Side-chain swaps in a minibinder against a histidine phosphatase family protein

The target was a histidine phosphatase family protein, with this sequence: MPLFTFCGQQKEKESESGNESAAPEYSATYYLIRHAEKVRTDPKDPDPALNIDGMMRAKRWATYFEPIKLDEIYITKYIRTKQTISFIAQQKQISPKRYDPNTIYSEEFLKETNGKTVLIAGHSNTTPQLVNQLLGEEKFKEMDDSDNSTLFKVTIDGPDKKVETIIVE

The starting minibinder had this sequence: MKEEEESEEEEEKALRKVQFLFAKNRNGDNFAFIQIVREAAQKFGGSERFREQLRILLRFFIIDKLLDEEDEQ

Predicted complex (target, then binder):
């Protein structure tokens, strides 16, 4: 039987920090890339595929990730993100998972990826946004439209968060 | 040499045609696509650079089709 004497008890002020009490002993490695070069010749195409430079870059991404164990691969609904990691997905025998850039950063995503090494393909605006969300700080701006070569490596080990920017040519 | 640069431009145009038809025929007639690849290989197959790039494109095509089929499952 719960005893209930005073409901007006003052609560300790909640922290104003937006990122506290993450899962204890949380660790993960995230590799984040923008999709490779897309066809740009038809501005009315709502879902352009990779162009030839992009297809060659997709192969170079697979070469880069060959020695790196991956547990999961995430892609958006756009064909160009799936195509960018297509060689990697086949090489690793991983079926990519779809995600919505507007909602991916969540407790559910963090729990799903805890203890894992994950590759996430996104877009020039949403990829650095997700990096910032993982870091808990606004460190990166939108990528230049011509940048298809930057890799963000985010390593989280409990409270310690690191990011590396690597140019893969 | 100028002639070598022009040949590389012609090779690149052929690869762009292959890529364009691949994109256009992702759900289309594979035999038409294969025939165009054969014609490009006959014309430029002496170039090691062309053969290497064509191999990458053909493998990309196959994997892209396989991933699309898995998505539909």
């Amino acid at each position: 039987m719960p005893l209930f004497t005073f409901c007006g008890q003052q609560k300790e002020k909640e922290s104003e920090s937006g990122n506290e009490s993450a899962a204890p002993e949380y660790s993960a490695t995230y590799y984040l890339i923008r999709h490779a070069e897309k066809v740009r010749t038809d501005p009315k195409d709502p879902d352009p595929a990779l162009n030839i430079d992009g297809m060659m870059r997709a192969k170079r991404w697979a070469t880069y990730f060959e020695p790196i164990k991956l547990d999961e691969i995430y892609i958006t609904k756009y064909i160009r993100t799936k195509q960018t990691i297509s060689f990697i997905a086949q090489q690793k025998q991983i079926s990519p998972k779809r995600y919505d850039p507007n909602t991916i950063y969540s407790e559910e995503f963090l729990k799903e990826t805890n203890g894992k090494t994950v590759l996430i393909a996104g877009h020039s605006n949403t990829t650095p946004q997700l990096v910032n969300q993982l870091l808990g700080e606004e460190k990166f701006k939108e990528m230049d439209d011509s940048d298809n070569s930057t890799l963000f490596k985010v390593t989280i080990d409990g409270p310690d968060k690191k990011v590396e920017t690597i140019i893969v040519e | 040499m100028k002639e070598e640069e022009e040949s590389e431009e012609e090779e690149e145009k052929a690869l762009r045609k292959v890529q364009f038809l691949f994109a256009k025929n992702r759900n289309g007639d594979n035999f038409a696509f294969i025939q165009i690849v054969r014609e490009a290989a006959q014309k430029f197959g002496g170039s090691e650079r062309f053969r290497e790039q064509l191999r990458i494109l053909l493998r990309f095509f196959i994997i892209d089709k396989l991933l699309d089929e898995e998505d539909e499952q």

All structures and binding effects described here came from computation, and none was measured.

The first design made I36L and A41K in the starting binder, and predicted binding was about the same. Both positions lay in the binder's second helix and had no steady contact with the target before or after, which probably explains the small effect, although a few contacts shifted elsewhere. The starting sequence remained the template, meaning the best design so far and the one on which each new design was built.

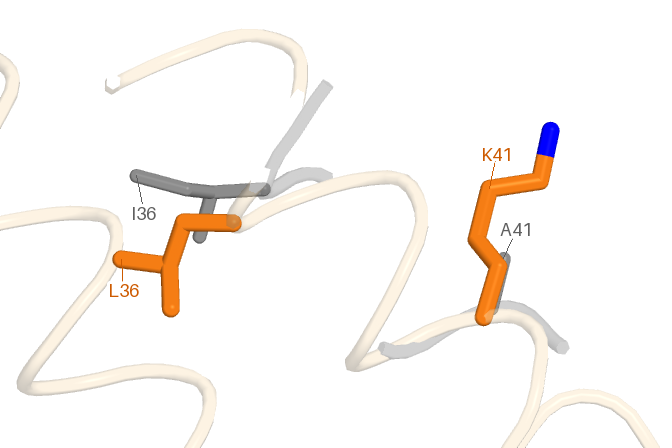
I36L and A41K, with old side chains in gray and new ones in orange; target residues, blue in close-ups, are too distant to appear here. Here and below, any dashes link polar atoms that lie close in one sampled model; some don't hold up in repeat predictions, and the text doesn't count them.

Design 2 combined I63N with D64S and was a far poorer predicted binder. In the template's third helix, I63 rested against target S86, F87 and Q90, while D64 hydrogen-bonded to target Q83. The variant could not be placed reliably on the target. Losing a hydrophobic side chain beside F87 was a plausible cause, but the swaps were not tested separately.

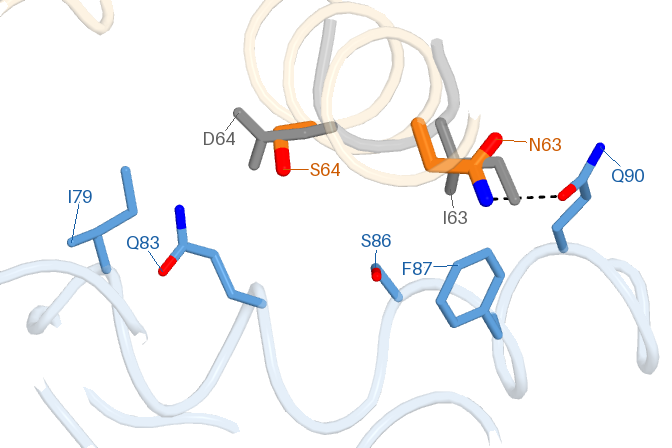
Binder swaps I63N and D64S, with target I79, Q83, S86, F87 and Q90.

L57N and F60D, in design 3, brought a large predicted loss. Binder L57 had touched target I52, M55 and M56, and one helical turn along, F60 had sat among target L50, M55, Q83 and F87. No dependable bound arrangement emerged. An amide and a carboxylate are costly to strip of water, and this mostly nonpolar patch presumably offered little in return.

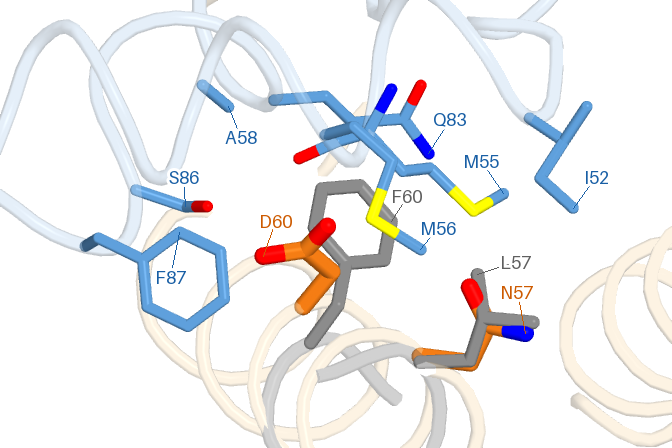
F60D and L57N laid onto the template's pose, near target I52, M55, M56, Q83 and F87.

Design 4 carried L57K and L67N and came out far behind in the prediction. Binder L67 had lain against target K82 and S86, farther along the third helix than L57. The variant's position on the target was uncertain, so its contacts could not be read. A charge facing the target's methionines seemed a likely liability, though removing either leucine could have mattered.

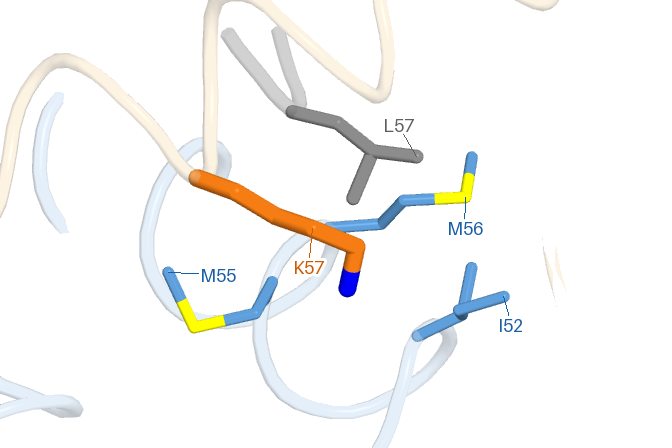
Binder swap L57K, with target I52, M55 and M56.

With Q53I and D68M in design 5, predicted binding was weaker. Binder residue 53 touched target M56 as either glutamine or isoleucine. Binder D68, however, had formed a salt bridge with target K82, which methionine only grazed, and binder L57 lost its contacts with target I52 and M56. These losses may have outweighed a new hydrogen bond from the backbone of binder L67 to K82.

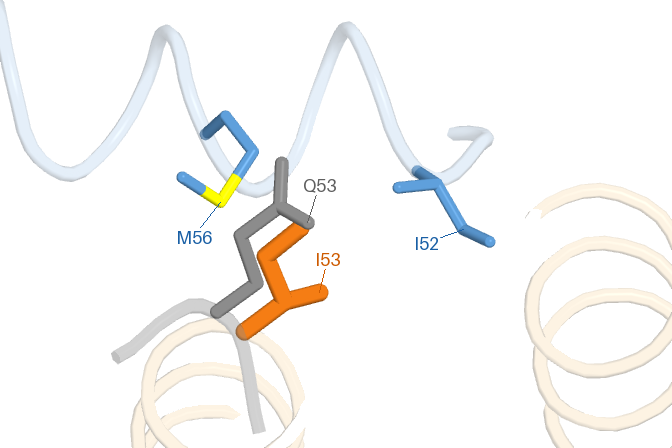
Binder swap Q53I, with target I52 and M56.

Design 6 paired R26T with I63H, for a large predicted loss. R26, in a binder loop, had touched target I79 while sitting near the like charge of target K82. Removing that repulsion might have helped, but the variant had no trustworthy placement. As in design 2, a more polar residue had replaced binder I63, suggesting that the surface around target F87 favored a hydrophobic partner.

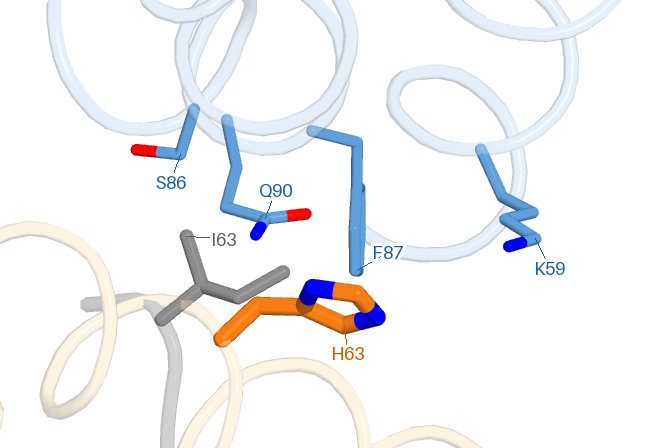
Binder swap I63H, with target K59, S86, F87 and Q90.

Design 7, with R59T and D64N, was a better predicted binder. Binder T59 kept the contact with target F87 that arginine had made. Binder N64 still lay against target Q83, but its hydrogen bond now went to target S86, and binder R26 no longer sat close to the charge of target K82. Neutral side chains may have been easier to accommodate beside the hydrophobic patch, though neither swap could be credited alone. Both entered the template.

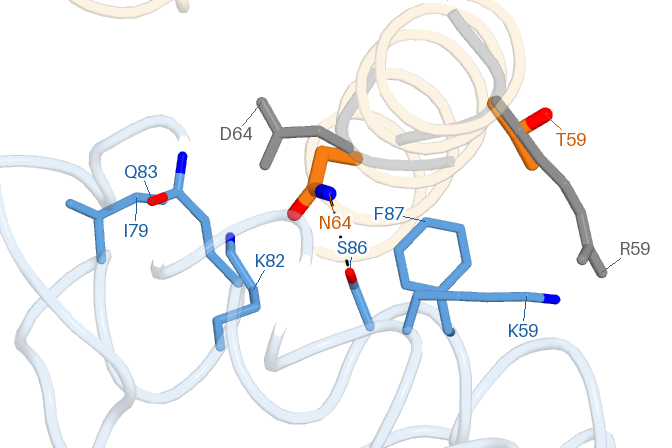
Binder swaps D64N and R59T, with target K59, K82, Q83, S86 and F87.

G28A and D71E followed in design 8 and gave a predicted gain. Binder residue 28, in a loop, made no steady target contact in either form. Binder E71 kept the aspartate's salt bridges to target K82 and R98, and binder R16 gained a contact with target I52. Glutamate's longer reach and greater preference for helices might have contributed, but the contacts did not settle the cause. This design became the template.

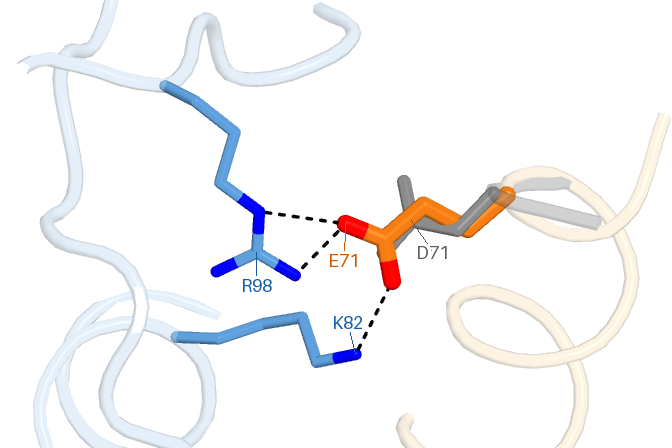
Binder swap D71E, with target K82 and R98.

Design 9 introduced Q19V, Q35R and N64Q and came out ahead in the prediction. In the binder's first helix, V19 met target I52 and M55 as glutamine had, plausibly a better match for those nonpolar side chains. Binder R35 made no steady target contact. Binder Q64 retained the hydrogen bond to target S86 but gave up the contact with target Q83. The contributions could not be separated, and all three swaps were carried into the template.

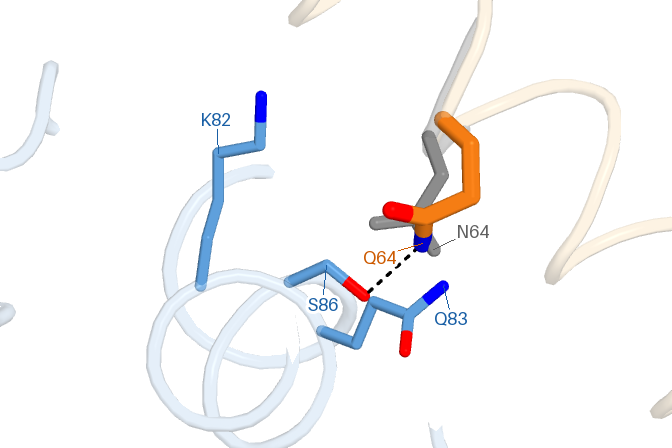
Binder swap N64Q, with target K82, Q83 and S86.

Design 10 made I36L, F60L and E70K, and predicted binding was much weaker. Binder L60 still reached target M55 and F87, but no longer L50 or Q83. Nearby, binder L57 lost target M56, binder F61 lost target M55, and binder Q64 lost its hydrogen bond, while the first helix and a loop picked up contacts. Binder residue 36 stayed off the interface and residue 70 only brushed target S95, making the missing aromatic ring the likeliest cause.

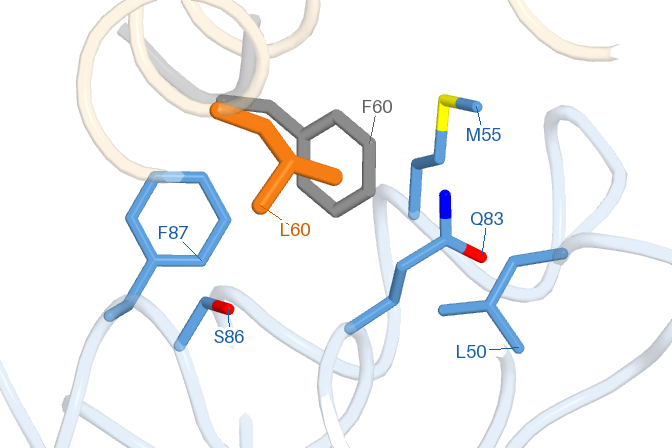
Binder swap F60L, with target L50, M55, Q83, S86 and F87.

K43R, F60L and Q64N made design 11 a far poorer predicted binder. Binder residue 43 had no steady target contact, and N64 preserved the hydrogen bond to target S86. Binder L60 touched target M55, Q83 and F87 but fell short of L50. The same L57 and F61 contacts disappeared again, as did the salt bridge from binder E71 to target K82. A new salt bridge between binder R26 and target D47 apparently could not offset a looser center.

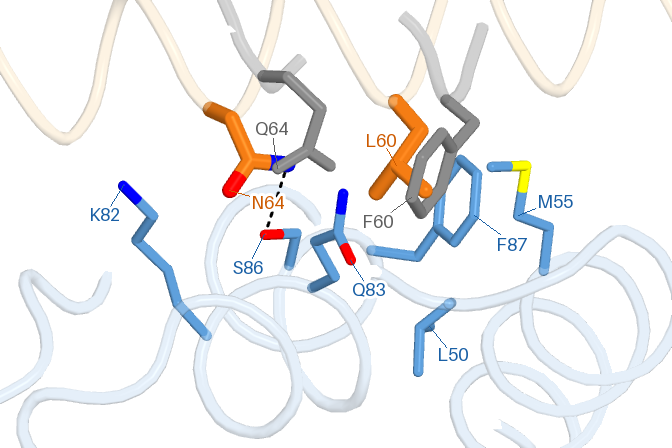
Binder swaps F60L and Q64N, with target L50, M55, Q83, S86 and F87.

Design 12 combined L57Q, F60W and E71Q and fell far behind in the prediction. No reliable complex was obtained. The swaps put a polar group where binder L57 had met target M55 and M56, enlarged the central ring, and removed the charge that had paired with target K82 and R98. Tryptophan may have been too bulky, but either of the other changes could also have been responsible.

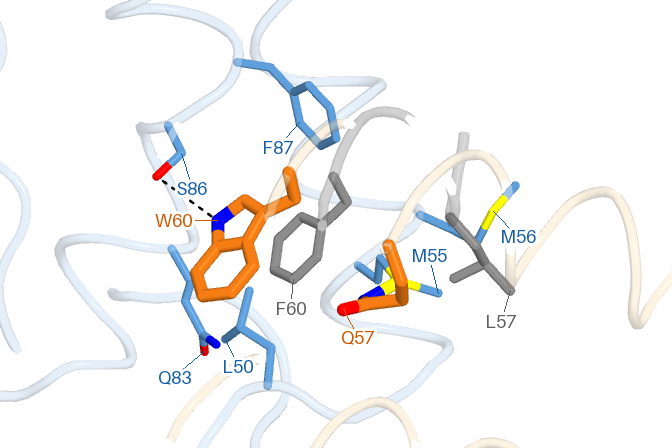
Binder swaps F60W and L57Q, with target L50, M55, M56, Q83 and F87.

In design 13, F60Y, F61M and E71D produced a large predicted loss. Binder Y60 added a hydrogen bond to target Q83 but lost touch with target L50. Binder M61 did not maintain the phenylalanine's contact with target M55, and the shorter D71 paired with target K82 but not R98. Aspartate had reached both in earlier templates, so its length alone seemed an insufficient explanation, and disturbed aromatic packing probably played a part.

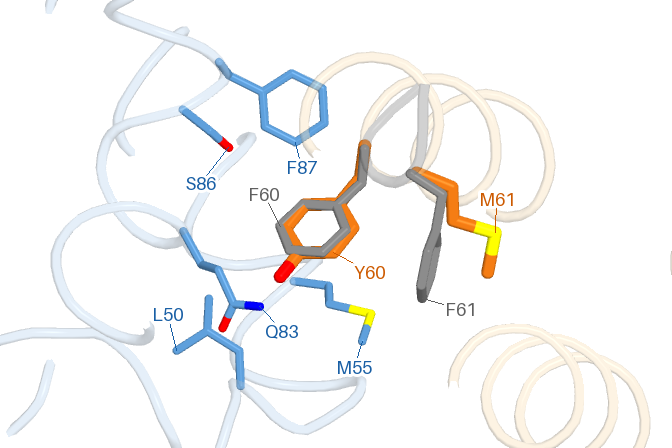
Binder swaps F60Y and F61M, with target L50, M55, Q83, S86 and F87.

Design 14 carried I56L, L57A and D68S and was a much poorer predicted binder. Binder L56 kept the isoleucine's contacts with target M56, K59 and F87 and added M55. Binder A57 reached only target M55, and S68 offered target K82 a hydrogen bond in place of a salt bridge. Binder Q53 and F61 also lost their contacts with the target's methionines. Thinner hydrophobic coverage and the missing charge pair could both have contributed.

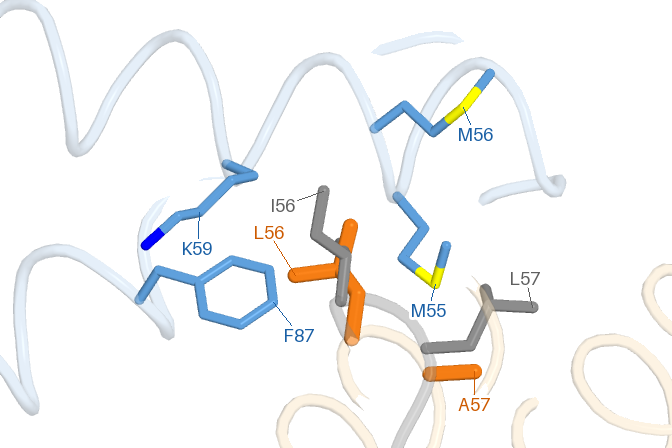
Binder swaps I56L and L57A, with target M55, M56, K59 and F87.

K43R and E70K, in design 15, left predicted binding essentially unchanged, and the template stayed as it was. Binder residue 43 remained off the interface, while residue 70 went from grazing target S95 to grazing target Q90. Even a charge reversal seemed tolerable at this edge. Together with design 1, this strengthened the case that F60L had driven the loss in design 10.

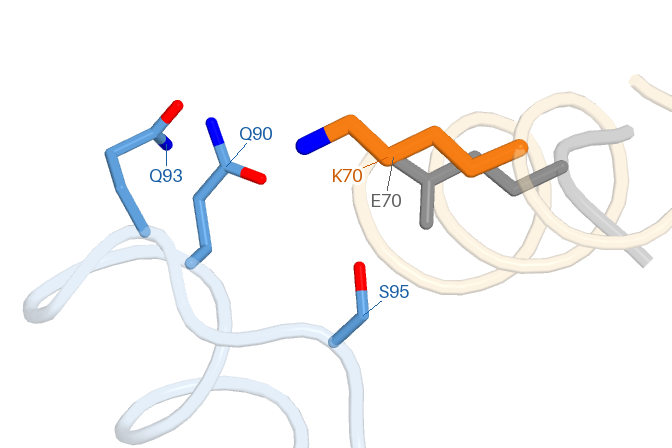
Binder swap E70K, with target Q90, Q93 and S95.

Design 16 paired I56T with L57V and came out behind in the prediction. Binder T56 retained contact with target M56, K59 and F87, but V57 only skimmed target M55 and M56. Each replacement offered less nonpolar surface, which may have left the methionines less well covered. Being hydrophobic appeared not to be enough at binder position 57 without leucine's reach.

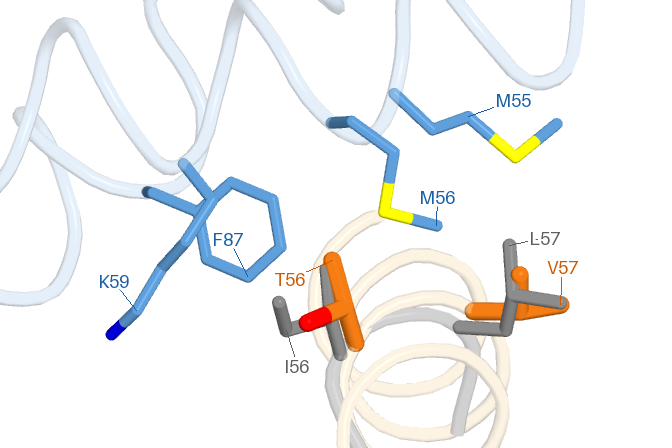
Binder swaps I56T and L57V, with target M55, M56, K59 and F87.

With L15Q, Q53M and I56M in design 17, predicted binding was far weaker. Binder residue 15 lost its faint contact with target I52, and residue 53 left target M56 for a glancing touch on I52. The new methionine at binder position 56 gained target M55 but lost target K59. Binder L57 also parted from target M56, and binder F61 from target M55, suggesting that the swaps together had unsettled the fit of the third helix.

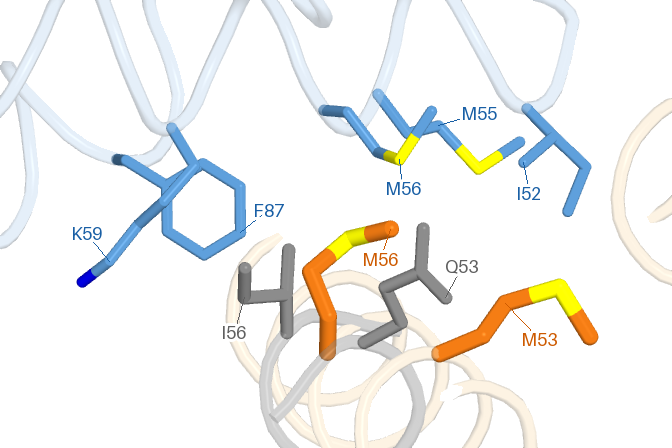
Binder swaps I56M and Q53M, with target I52, M55, M56, K59 and F87.

Design 18 made E48K, F60L and Q64N, and the result was a large predicted loss. Binder residue 48 had no steady target contact with either charge, and N64 kept the hydrogen bond to target S86. Binder L60 again missed target L50, while binder I56, L57 and F61 lost target K59, M56 and M55, respectively. The recurring pattern suggested that phenylalanine both filled its own site and helped seat its neighbors.

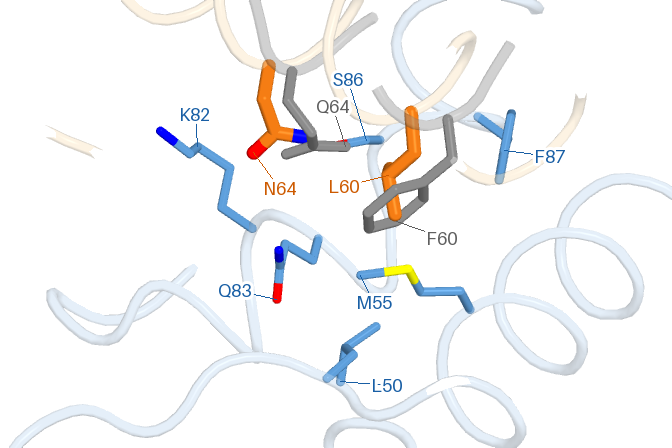
Binder swaps F60L and Q64N, with target L50, M55, K82, Q83, S86 and F87.

The best design overall was design 9, a far better predicted binder than the starting sequence, with a confidently modelled interface. It carried Q19V, G28A, Q35R, R59T, D64Q (by way of asparagine) and D71E.

Its sequence was: MKEEEESEEEEEKALRKVVFLFAKNRNADNFAFIRIVREAAQKFGGSERFREQLRILLTFFIIQKLLDEEEEQ

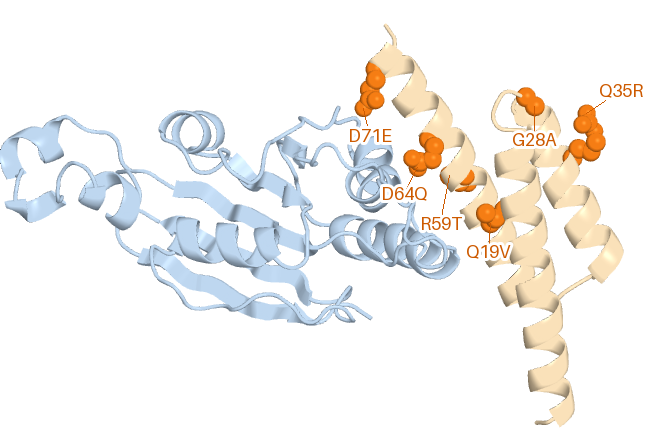
The final complex, with the target in pale blue, the binder in pale orange and side chains that differ from the start as orange spheres.

The predictions favored a binder helix that laid a hydrophobic face across target L50, M55, M56 and F87. Binder F60 was its center and had the strongest support, since every design that replaced it fell far behind, even with leucine, tyrosine or tryptophan. Around it, the favored set was I56, L57, F61 and I63, with V19 and R16 from the first helix covering target I52. Swaps always came in groups, so each preference at a single position remained an inference.

Beside that face, the predictions favored neutral polar side chains: binder Q53 against target M56, T59 against target F87, and an amide at position 64 that could hydrogen-bond to target S86. Farther along, they favored keeping binder L67 against S86, with acids at binder positions 68 and 71 to meet target K82 and R98. Binder positions 36, 41, 43 and 70 appeared tolerant of the swaps tried. The changes to avoid, by these predictions, were replacing F60, shortening L57, putting polar or charged groups at 57 or 63, and removing the negative charge at 68.